Fitting a minibinder to a helix-turn-helix protein from Psychromonas

The surface this binder covers has three parts: a helical face carrying two arginines, an exposed strand edge, and a loop bearing a leucine and a lysine. It belongs to a helix-turn-helix type 11 domain-containing protein from Psychromonas, and the binder meets it with four helices and a short strand.

Target sequence: MPISRTKTSFYRRLLLAHFIDNGINTVPKIMDEIDIPRRTAQDSIASLKDLDIVCSFKGALKDGEYIIESWGGISKGWVADNIDSMKSQLGY

Starting binder, 77 residues: GSEEEELSEEERAAIEAAARSMVKLERALERNGGVLSPEEIEAVYGKDFSKFLKNASERAFERAMAMFEKMMEEEEQ

The two are predicted to dock like this:
């Protein structure tokens, strides 16, 4: 089922925030989880601020990890409840 | 025409530039107690590294990381 580019971008960012909050919190782990290019993962993480999701990178460059500091106005519970649907719609 | 060899030569130069950007990012992390936002990371490595991420293969990224690690070891001497 096709989904718009706007919805794809929105769902991917929510999916990545969910991953980060659940221990899949480095770019390589994310790339392995859903098989996306490095630049896509990094761009999606960098754009989390556009959803008012606050994200930080902690540690050294080689082995640091992202964390979600705040979900803003987005319900992380709703995202978790709908994660399988979002993965399916993204083709993951 | 075919320009694959020029792109490989440009990729070699881009790998070195990317490694230098990684050194700058590592130093910024050290100065900030090991914490940066994604926005701060983008500000540190600027457009050269952003272009590298857009265009480079995963092999090129791995080479840049290896070069970055060597650069960090040499600077600690």
């Amino acid at each position: 089922m096709p989904i718009s580019r706007t919805k794809t971008s929105f769902y991917r960012r929510l999916l990545l925030a969910h991953f980060i909050d659940n221990g899949i919190n480095t770019v390589p782990k994310i790339m392995d989880e859903i098989d996306i290019p490095r630049r896509t993962a990094q761009d999606s993480i960098a754009s989390l601020k556009d959803l008012d999701i606050v994200c930080s990178f902690k540690g050294a460059l080689k082995d640091g990890e992202y964390i979600i500091e705040s979900w803003g106005g987005i319900s992380k519970g709703w995202v978790a409840d709908n994660i399988d649907s979002m993965k399916s719609q993204l083709g993951y | 025409g075919s320009e694959e060899e020029e792109l490989s030569e440009e990729e070699r130069a881009a790998i070195e530039a990317a490694a230098r950007s990684m050194v700058k990012l590592e130093r910024a992390l050290e100065r900030n107690g090991g914490v940066l936002s994604p926005e701060e990371i983008e500000a540190v490595y600027g457009k050269d590294f952003s272009k590298f991420l857009k265009n480079a293969s995963e092999r090129a990224f791995e080479r840049a990381m290896a070069m970055f690690e060597k650069m960090m070891e040499e600077e600690e001497q």

All structures here are computed, and every verdict on binding is a prediction drawn from a modeled interface, not a measurement. Each mutant is made from the best design so far and compared with it. Substitutions always refer to the binder.

1. What would you expect Glu26Val with Ser37His to do to binding? The prediction is that they weaken it greatly. In the starting design, Glu26 of the first helix hydrogen-bonds to the backbone of target Leu61, while Ser37 in the strand only grazes target Cys55 and Ser56. Valine's side chain cannot form hydrogen bonds, which may matter, but the mutant has no reliable pose to inspect.

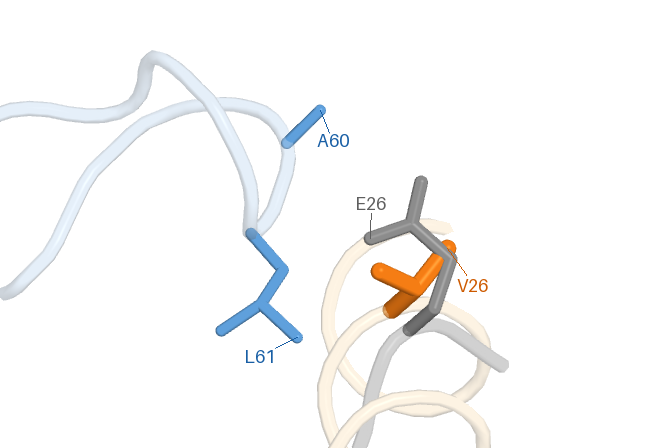
Glu26Val overlaid on the earlier pose near target Ala60 and Leu61, with the old side chain gray, the new one orange and target residues blue. Dashes in these pictures mark polar contacts in a single prediction; the text follows the consensus of the predictions, so the two can differ.

2. Would the mutant with Glu42Asn, Lys54Arg and Phe61Val bind less well than the best design so far? Yes, it is predicted to. Positions 42 and 54 still just brush target Ala46 and Arg39, respectively. In the fourth helix, however, Phe61 lay against target Arg38, and the short valine makes no lasting contact. Losing that ring is a plausible cause.

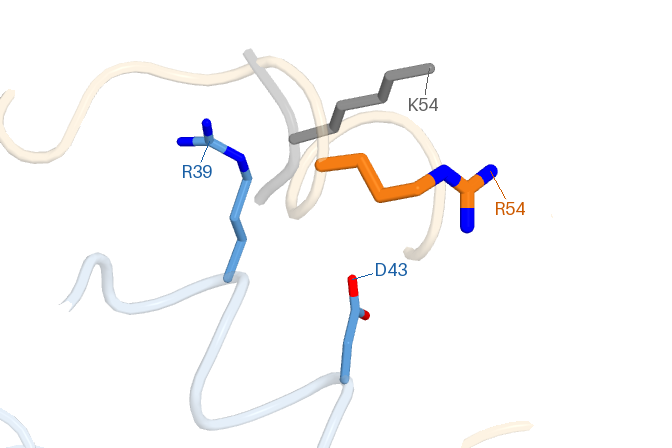
Lys54Arg beside target Arg39 and Asp43.

3. How does the mutant with Met22Glu, Glu26Asn and Glu42Asp compare? It is expected to bind far more weakly, and the model cannot place it with confidence. Met22 rested on target Leu61, so glutamate puts a charge where a nonpolar partner was. Asparagine may be too short for Glu26's hydrogen bond, while Glu42 had little contact to lose.

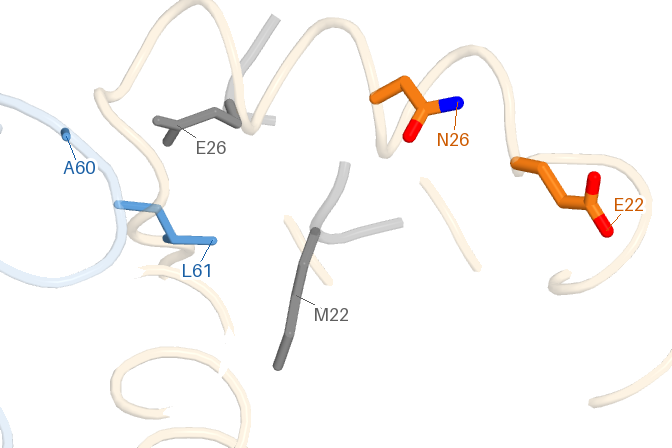
Met22Glu and Glu26Asn overlaid on the earlier pose near target Ala60 and Leu61.

4. Would Gly34Lys, Pro38Phe and Leu53Tyr let the binder outcompete the best design so far? No, it would plausibly lose by a wide margin. Gly34, in a loop, made a backbone hydrogen bond with target Gly59. Pro38 sat against target Ile45, Ala46 and Cys55, and Leu53 against target Arg38 and Gln42. All three replacements are larger, so crowding may explain why no convincing pose emerges.

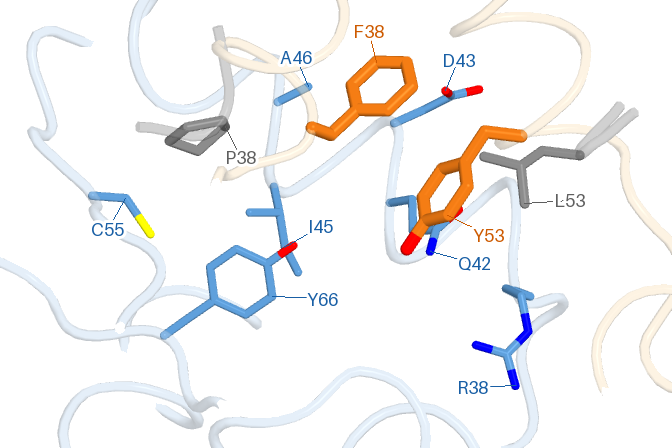
Pro38Phe and Leu53Tyr overlaid on the earlier pose among target Arg38, Gln42, Asp43, Ile45, Ala46, Cys55 and Tyr66.

5. Do Leu53Ser and Phe61Gln leave the target more firmly bound? No, much less firmly in the model, and with no dependable pose. Both original residues leaned on target Arg38. Arginine offers a hydrocarbon stem and a flat tip to pack against, and these polar replacements probably cover them poorly.

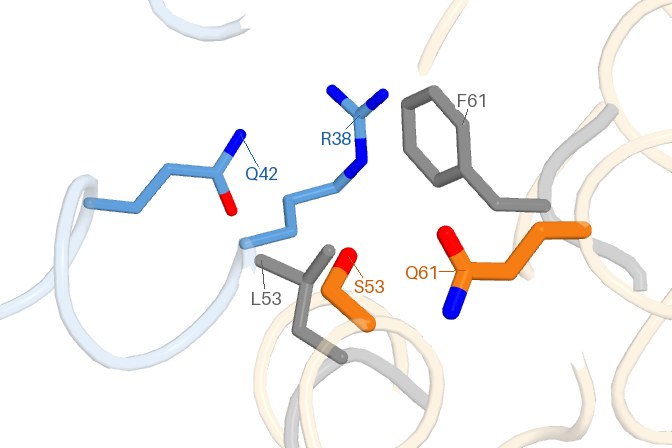
Leu53Ser and Phe61Gln overlaid on the earlier pose near target Arg38 and Gln42.

6. Do Glu26His, Ile41Phe and Phe61Tyr make this a weaker binder? Yes, weaker by prediction, and its placement is uncertain. Ile41, in the second helix, touched target Phe57, where a second ring may not fit. Histidine may miss Glu26's hydrogen bond, whereas tyrosine keeps the ring that met target Arg38. The three effects cannot be separated here.

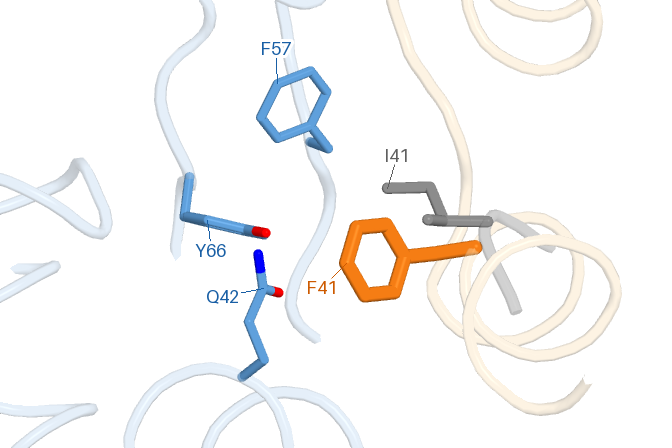
Ile41Phe near target Gln42, Phe57 and Tyr66.

7. What should Leu29Ile, Glu39Arg and Glu42Gln do to binding? Probably weaken it severely. Leu29 nestled among target Phe57, Ala60 and Leu61, and isoleucine branches closer to the backbone, which could spoil that fit. Arg39 also brings a positive charge to a binder position that touched target Lys49, while Gln42 alters a marginal contact. With no trustworthy pose, these remain inferences.

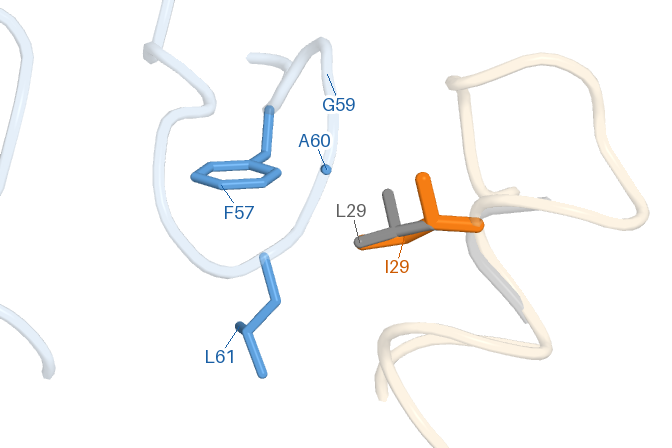
Leu29Ile overlaid on the earlier pose near target Phe57, Gly59, Ala60 and Leu61.

8. Would the mutant with Leu36Val, Pro38Ala and Glu69His bind less well? Yes, far less well in the prediction, which settles on no clear pose. Leu36 paired its backbone with target Phe57, and Pro38 lay beside target Cys55. Glu69, in the fourth helix, formed a salt bridge with target Lys62. Histidine lacks the negative charge for that bridge, one possible reason for the drop.

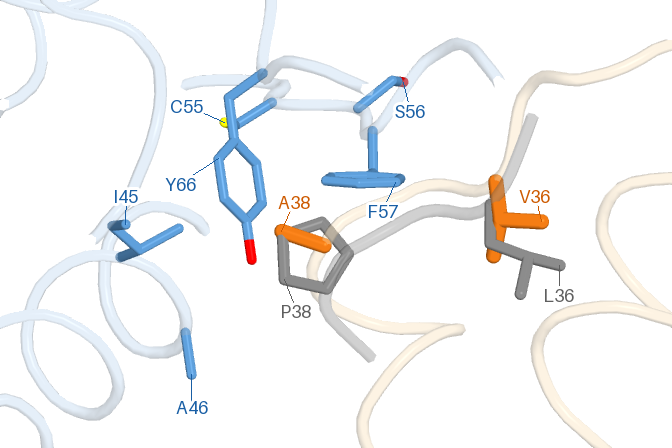
Pro38Ala and Leu36Val near target Ile45, Ala46, Cys55, Ser56, Phe57 and Tyr66.

9. How does the mutant with Pro38Ala and Phe61Tyr compare? It is predicted to bind more tightly, and it becomes the best design so far. Ala38 gives up target Ala46, keeps Ile45 and Cys55, and gains a backbone hydrogen bond with Cys55. Unlike proline, alanine has a backbone NH to donate, which may extend the pairing along the strand edge. Tyr61 still lies on target Arg38. Neither substitution is isolated, but their success together suggests that their companions caused the losses in mutants 6 and 8.

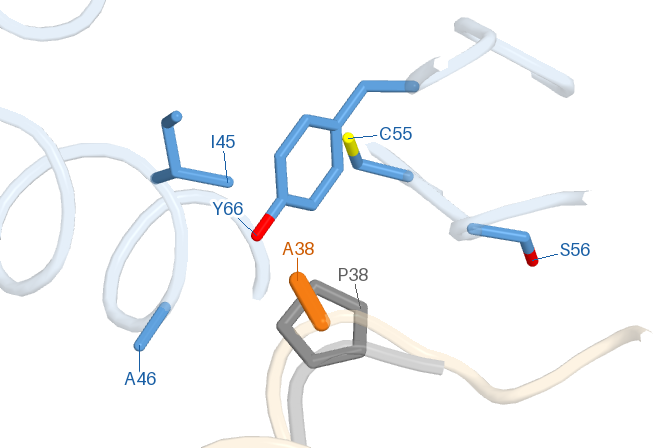
Pro38Ala near target Ile45, Ala46, Cys55, Ser56 and Tyr66.

10. Would Glu26Ala with Glu69Gly outcompete this new design? No, it would plausibly lose badly, and no credible pose is found. The pair removes the side chains that hydrogen-bonded to target Leu61 and formed the salt bridge with target Lys62. Both polar holds on the loop are presumably gone, and glycine may also loosen the fourth helix.

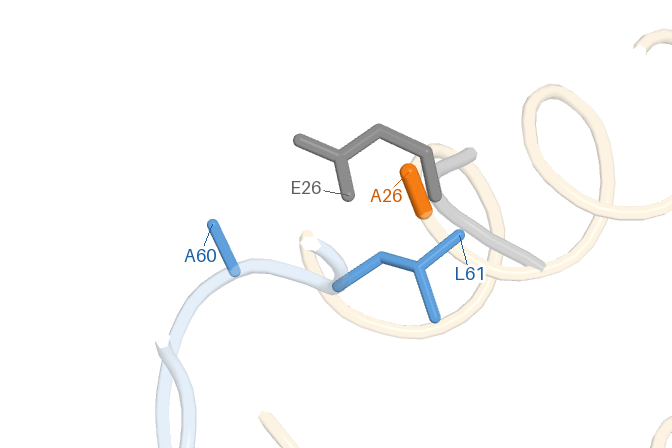
Glu26Ala overlaid on the earlier pose near target Ala60 and Leu61.

11. Is the target held more firmly after Leu29Gly, Glu39Asp and Phe49His? No, the computed hold is much weaker and the pose unresolved. Glycine removes the side chain that filled the space by target Phe57, Ala60 and Leu61. Asp39 shortens the reach toward target Lys49. Phe49 had no regular target contact, so any effect there may come through the binder's own fold.

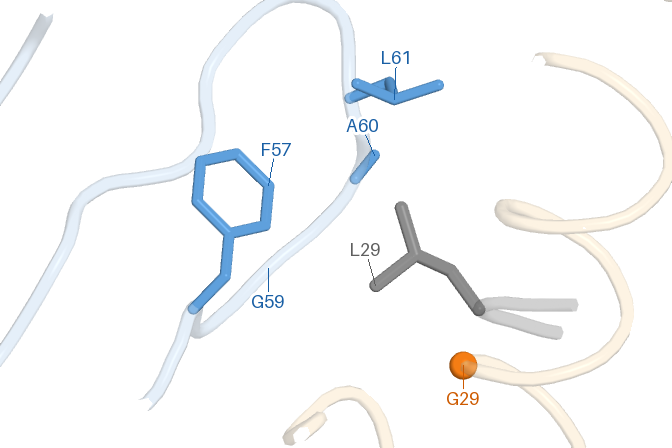
Leu29Gly near target Phe57, Gly59, Ala60 and Leu61.

12. Do Leu29Phe, Ala38Lys and Leu53Ile make a weaker binder? Yes, a far weaker one is predicted, with no settled pose. Phenylalanine may overfill Leu29's niche beside target Phe57, and lysine brings length and charge to the spot against target Ile45 and Cys55. Isoleucine reshapes a side chain that touched target Arg38, Arg39 and Gln42.

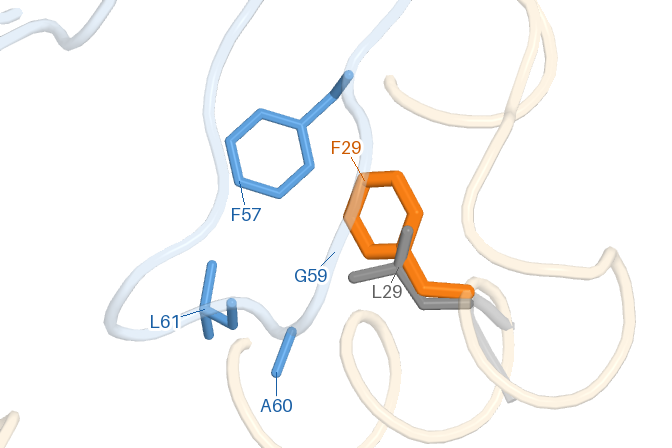
Leu29Phe overlaid on the earlier pose near target Phe57, Gly59, Ala60 and Leu61.

13. What would you expect from Met22Lys with Leu25Gly? Probably much weaker binding. Both first-helix residues pressed on target Leu61, and now one is charged and the other has no side chain. The mutant cannot be placed reliably, consistent with that leucine needing a nonpolar cradle.

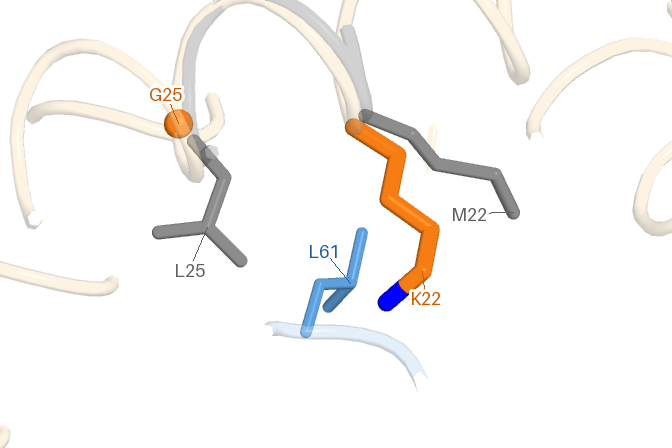
Met22Lys and Leu25Gly overlaid on the earlier pose near target Leu61.

14. Would the mutant with Glu39Ala and Lys54Arg bind less well? No, about as well in the model, so it is not carried forward. Ala39 still touches target Lys49, suggesting that glutamate's charge is not essential there. Arg54, in the third helix, reaches target Arg39, which Lys54 did not steadily contact, yet the pair brings no net gain.

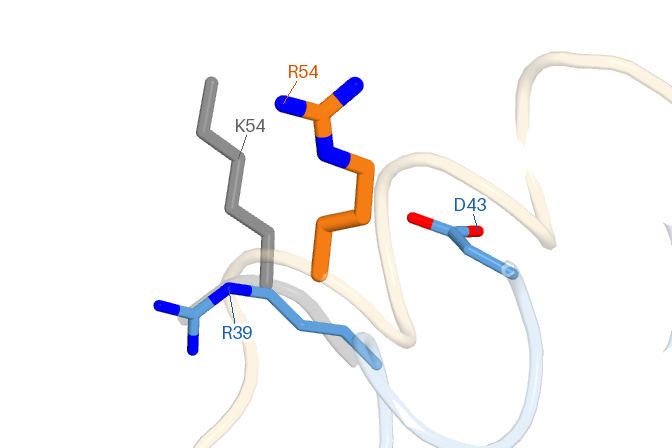
Lys54Arg alongside target Arg39 and Asp43.

15. How does the mutant with Ile41Val and Lys54Arg compare? It is expected to bind more tightly, and both substitutions are kept. The smaller Val41 retains target Phe57, and binder Met65 newly reaches target Leu61. Arg54 lies against target Arg39 despite their like charges. Since Arg54 also appeared in the evenly matched mutant 14, valine may be what helps, perhaps by letting the binder settle closer, but it is not tested alone.

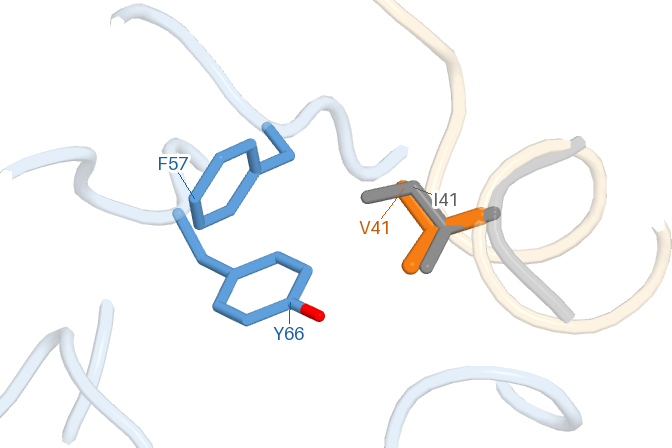
Ile41Val near target Phe57 and Tyr66.

16. Would Arg54Asp with Glu58Gln outcompete the best design so far? No, it would plausibly lose. Asp54 turns the like-charge pairing with target Arg39 into a salt bridge, which looks favorable. In the fourth helix, though, Gln58 keeps only a hydrogen bond to target Arg38, where Glu58 had a salt bridge. The bridge to Arg38 may be worth more than the one gained.

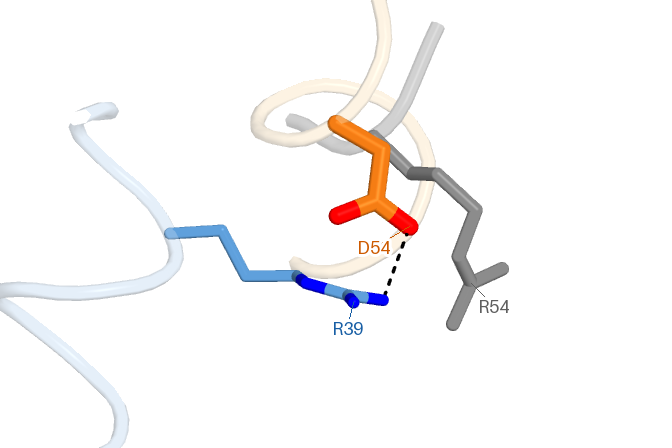
Arg54Asp beside target Arg39.

17. Do Leu29Lys, Leu53Tyr and Tyr61Glu give a firmer hold? No, the predicted hold is far looser, without a believable pose. Lysine puts a charge in the nonpolar niche by target Phe57, and Tyr53 adds bulk beside target Arg38 and Arg39. Glu61 could in principle pair with Arg38, but it sacrifices a tyrosine that by now both rested on that arginine and hydrogen-bonded to it.

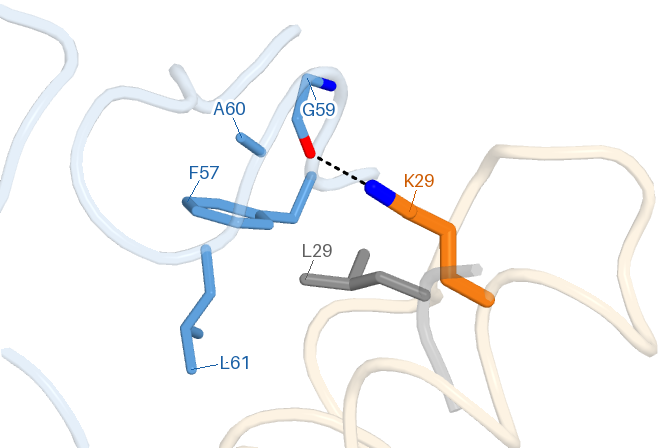
Leu29Lys near target Phe57, Gly59, Ala60 and Leu61.

18. Do Val41Met, Tyr45Asn and Tyr61Phe make a weaker binder? Yes, far weaker by prediction. Met41 still meets target Phe57, but Asn45 loses tyrosine's light touch on target Gln42 and Leu61, and Phe61 stays on target Arg38 without the hydrogen bond. Elsewhere, binder Leu29, Ala38 and Glu42 stop packing against target Ala60, Cys55 and Ala46, respectively. The longer methionine may be wedging the surfaces apart.

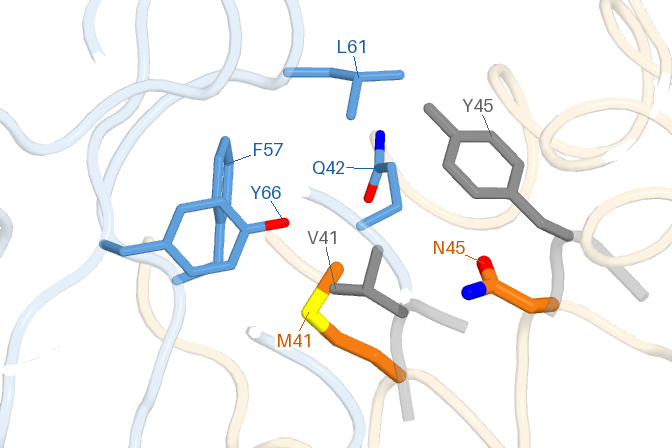
Val41Met and Tyr45Asn near target Gln42, Phe57, Leu61 and Tyr66.

19. What would you expect Leu36Met, Glu42Met and Glu69Asp to do to binding? Probably strengthen it, and all three are kept. Met36 preserves the backbone bond with target Phe57, and Asp69 the salt bridge with target Lys62, which binder Met65 now also touches. Glu42 had come to lie on target Ala46, close to the negative Asp43. Methionine keeps the packing without that repulsion, a plausible benefit, though the three share the credit.

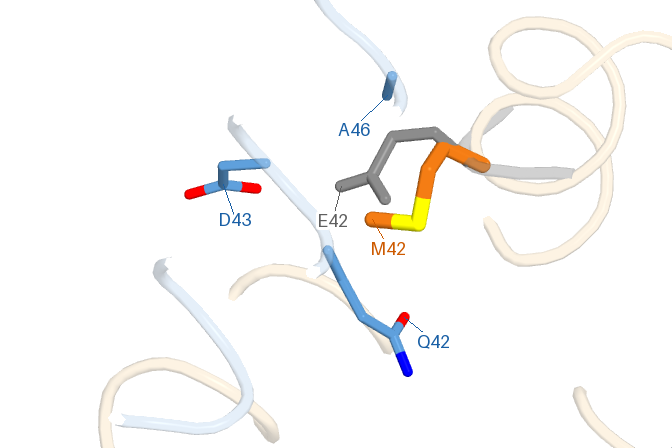
Glu42Met near target Gln42, Asp43 and Ala46.

Mutant 19 is the best design overall, combining Leu36Met, Pro38Ala, Ile41Val, Glu42Met, Lys54Arg, Phe61Tyr and Glu69Asp. Its interface is modeled with confidence, and it is predicted to bind far better than the starting design.

Final sequence: GSEEEELSEEERAAIEAAARSMVKLERALERNGGVMSAEEVMAVYGKDFSKFLRNASERAYERAMAMFDKMMEEEEQ

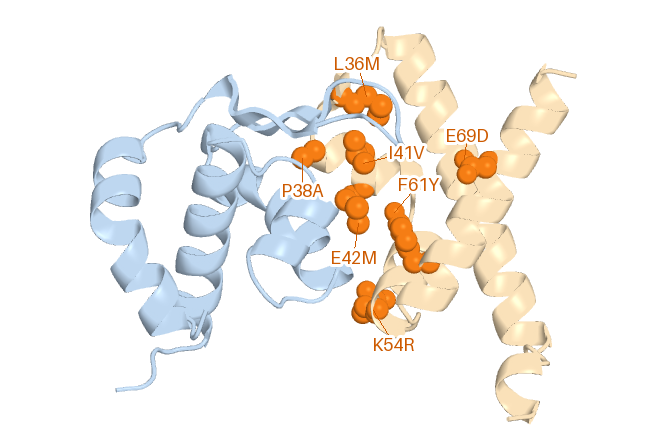
The final complex, with the target pale blue, the binder pale orange and the side chains that differ from the start as orange spheres.

What, then, does this target want? Every mutant changed several residues, so the preferences are inferences. At the target's loop, the predictions favor nonpolar side chains around Leu61, supplied by binder Met22, Leu25, Leu29, Met65 and Phe68. They also favor keeping Glu26 for its hydrogen bond to the loop's backbone, and an acid at binder position 69 for target Lys62.

Along the strand edge, they favor backbone hydrogen bonds from binder Gly34, Met36 and Ala38 to target Gly59, Phe57 and Cys55. Small side chains suit binder positions 38 and 41. On the helical face, they favor surrounding target Arg38 with binder Leu53, Glu58 and Tyr61, and placing a nonpolar residue at binder position 42, over target Ala46 and near Asp43.

The changes to avoid, by these predictions, are charges or gaps around target Leu61, bulky side chains at binder positions 38 and 41, replacement of Leu29 or Leu53, and loss of the ring or the acid that meets target Arg38.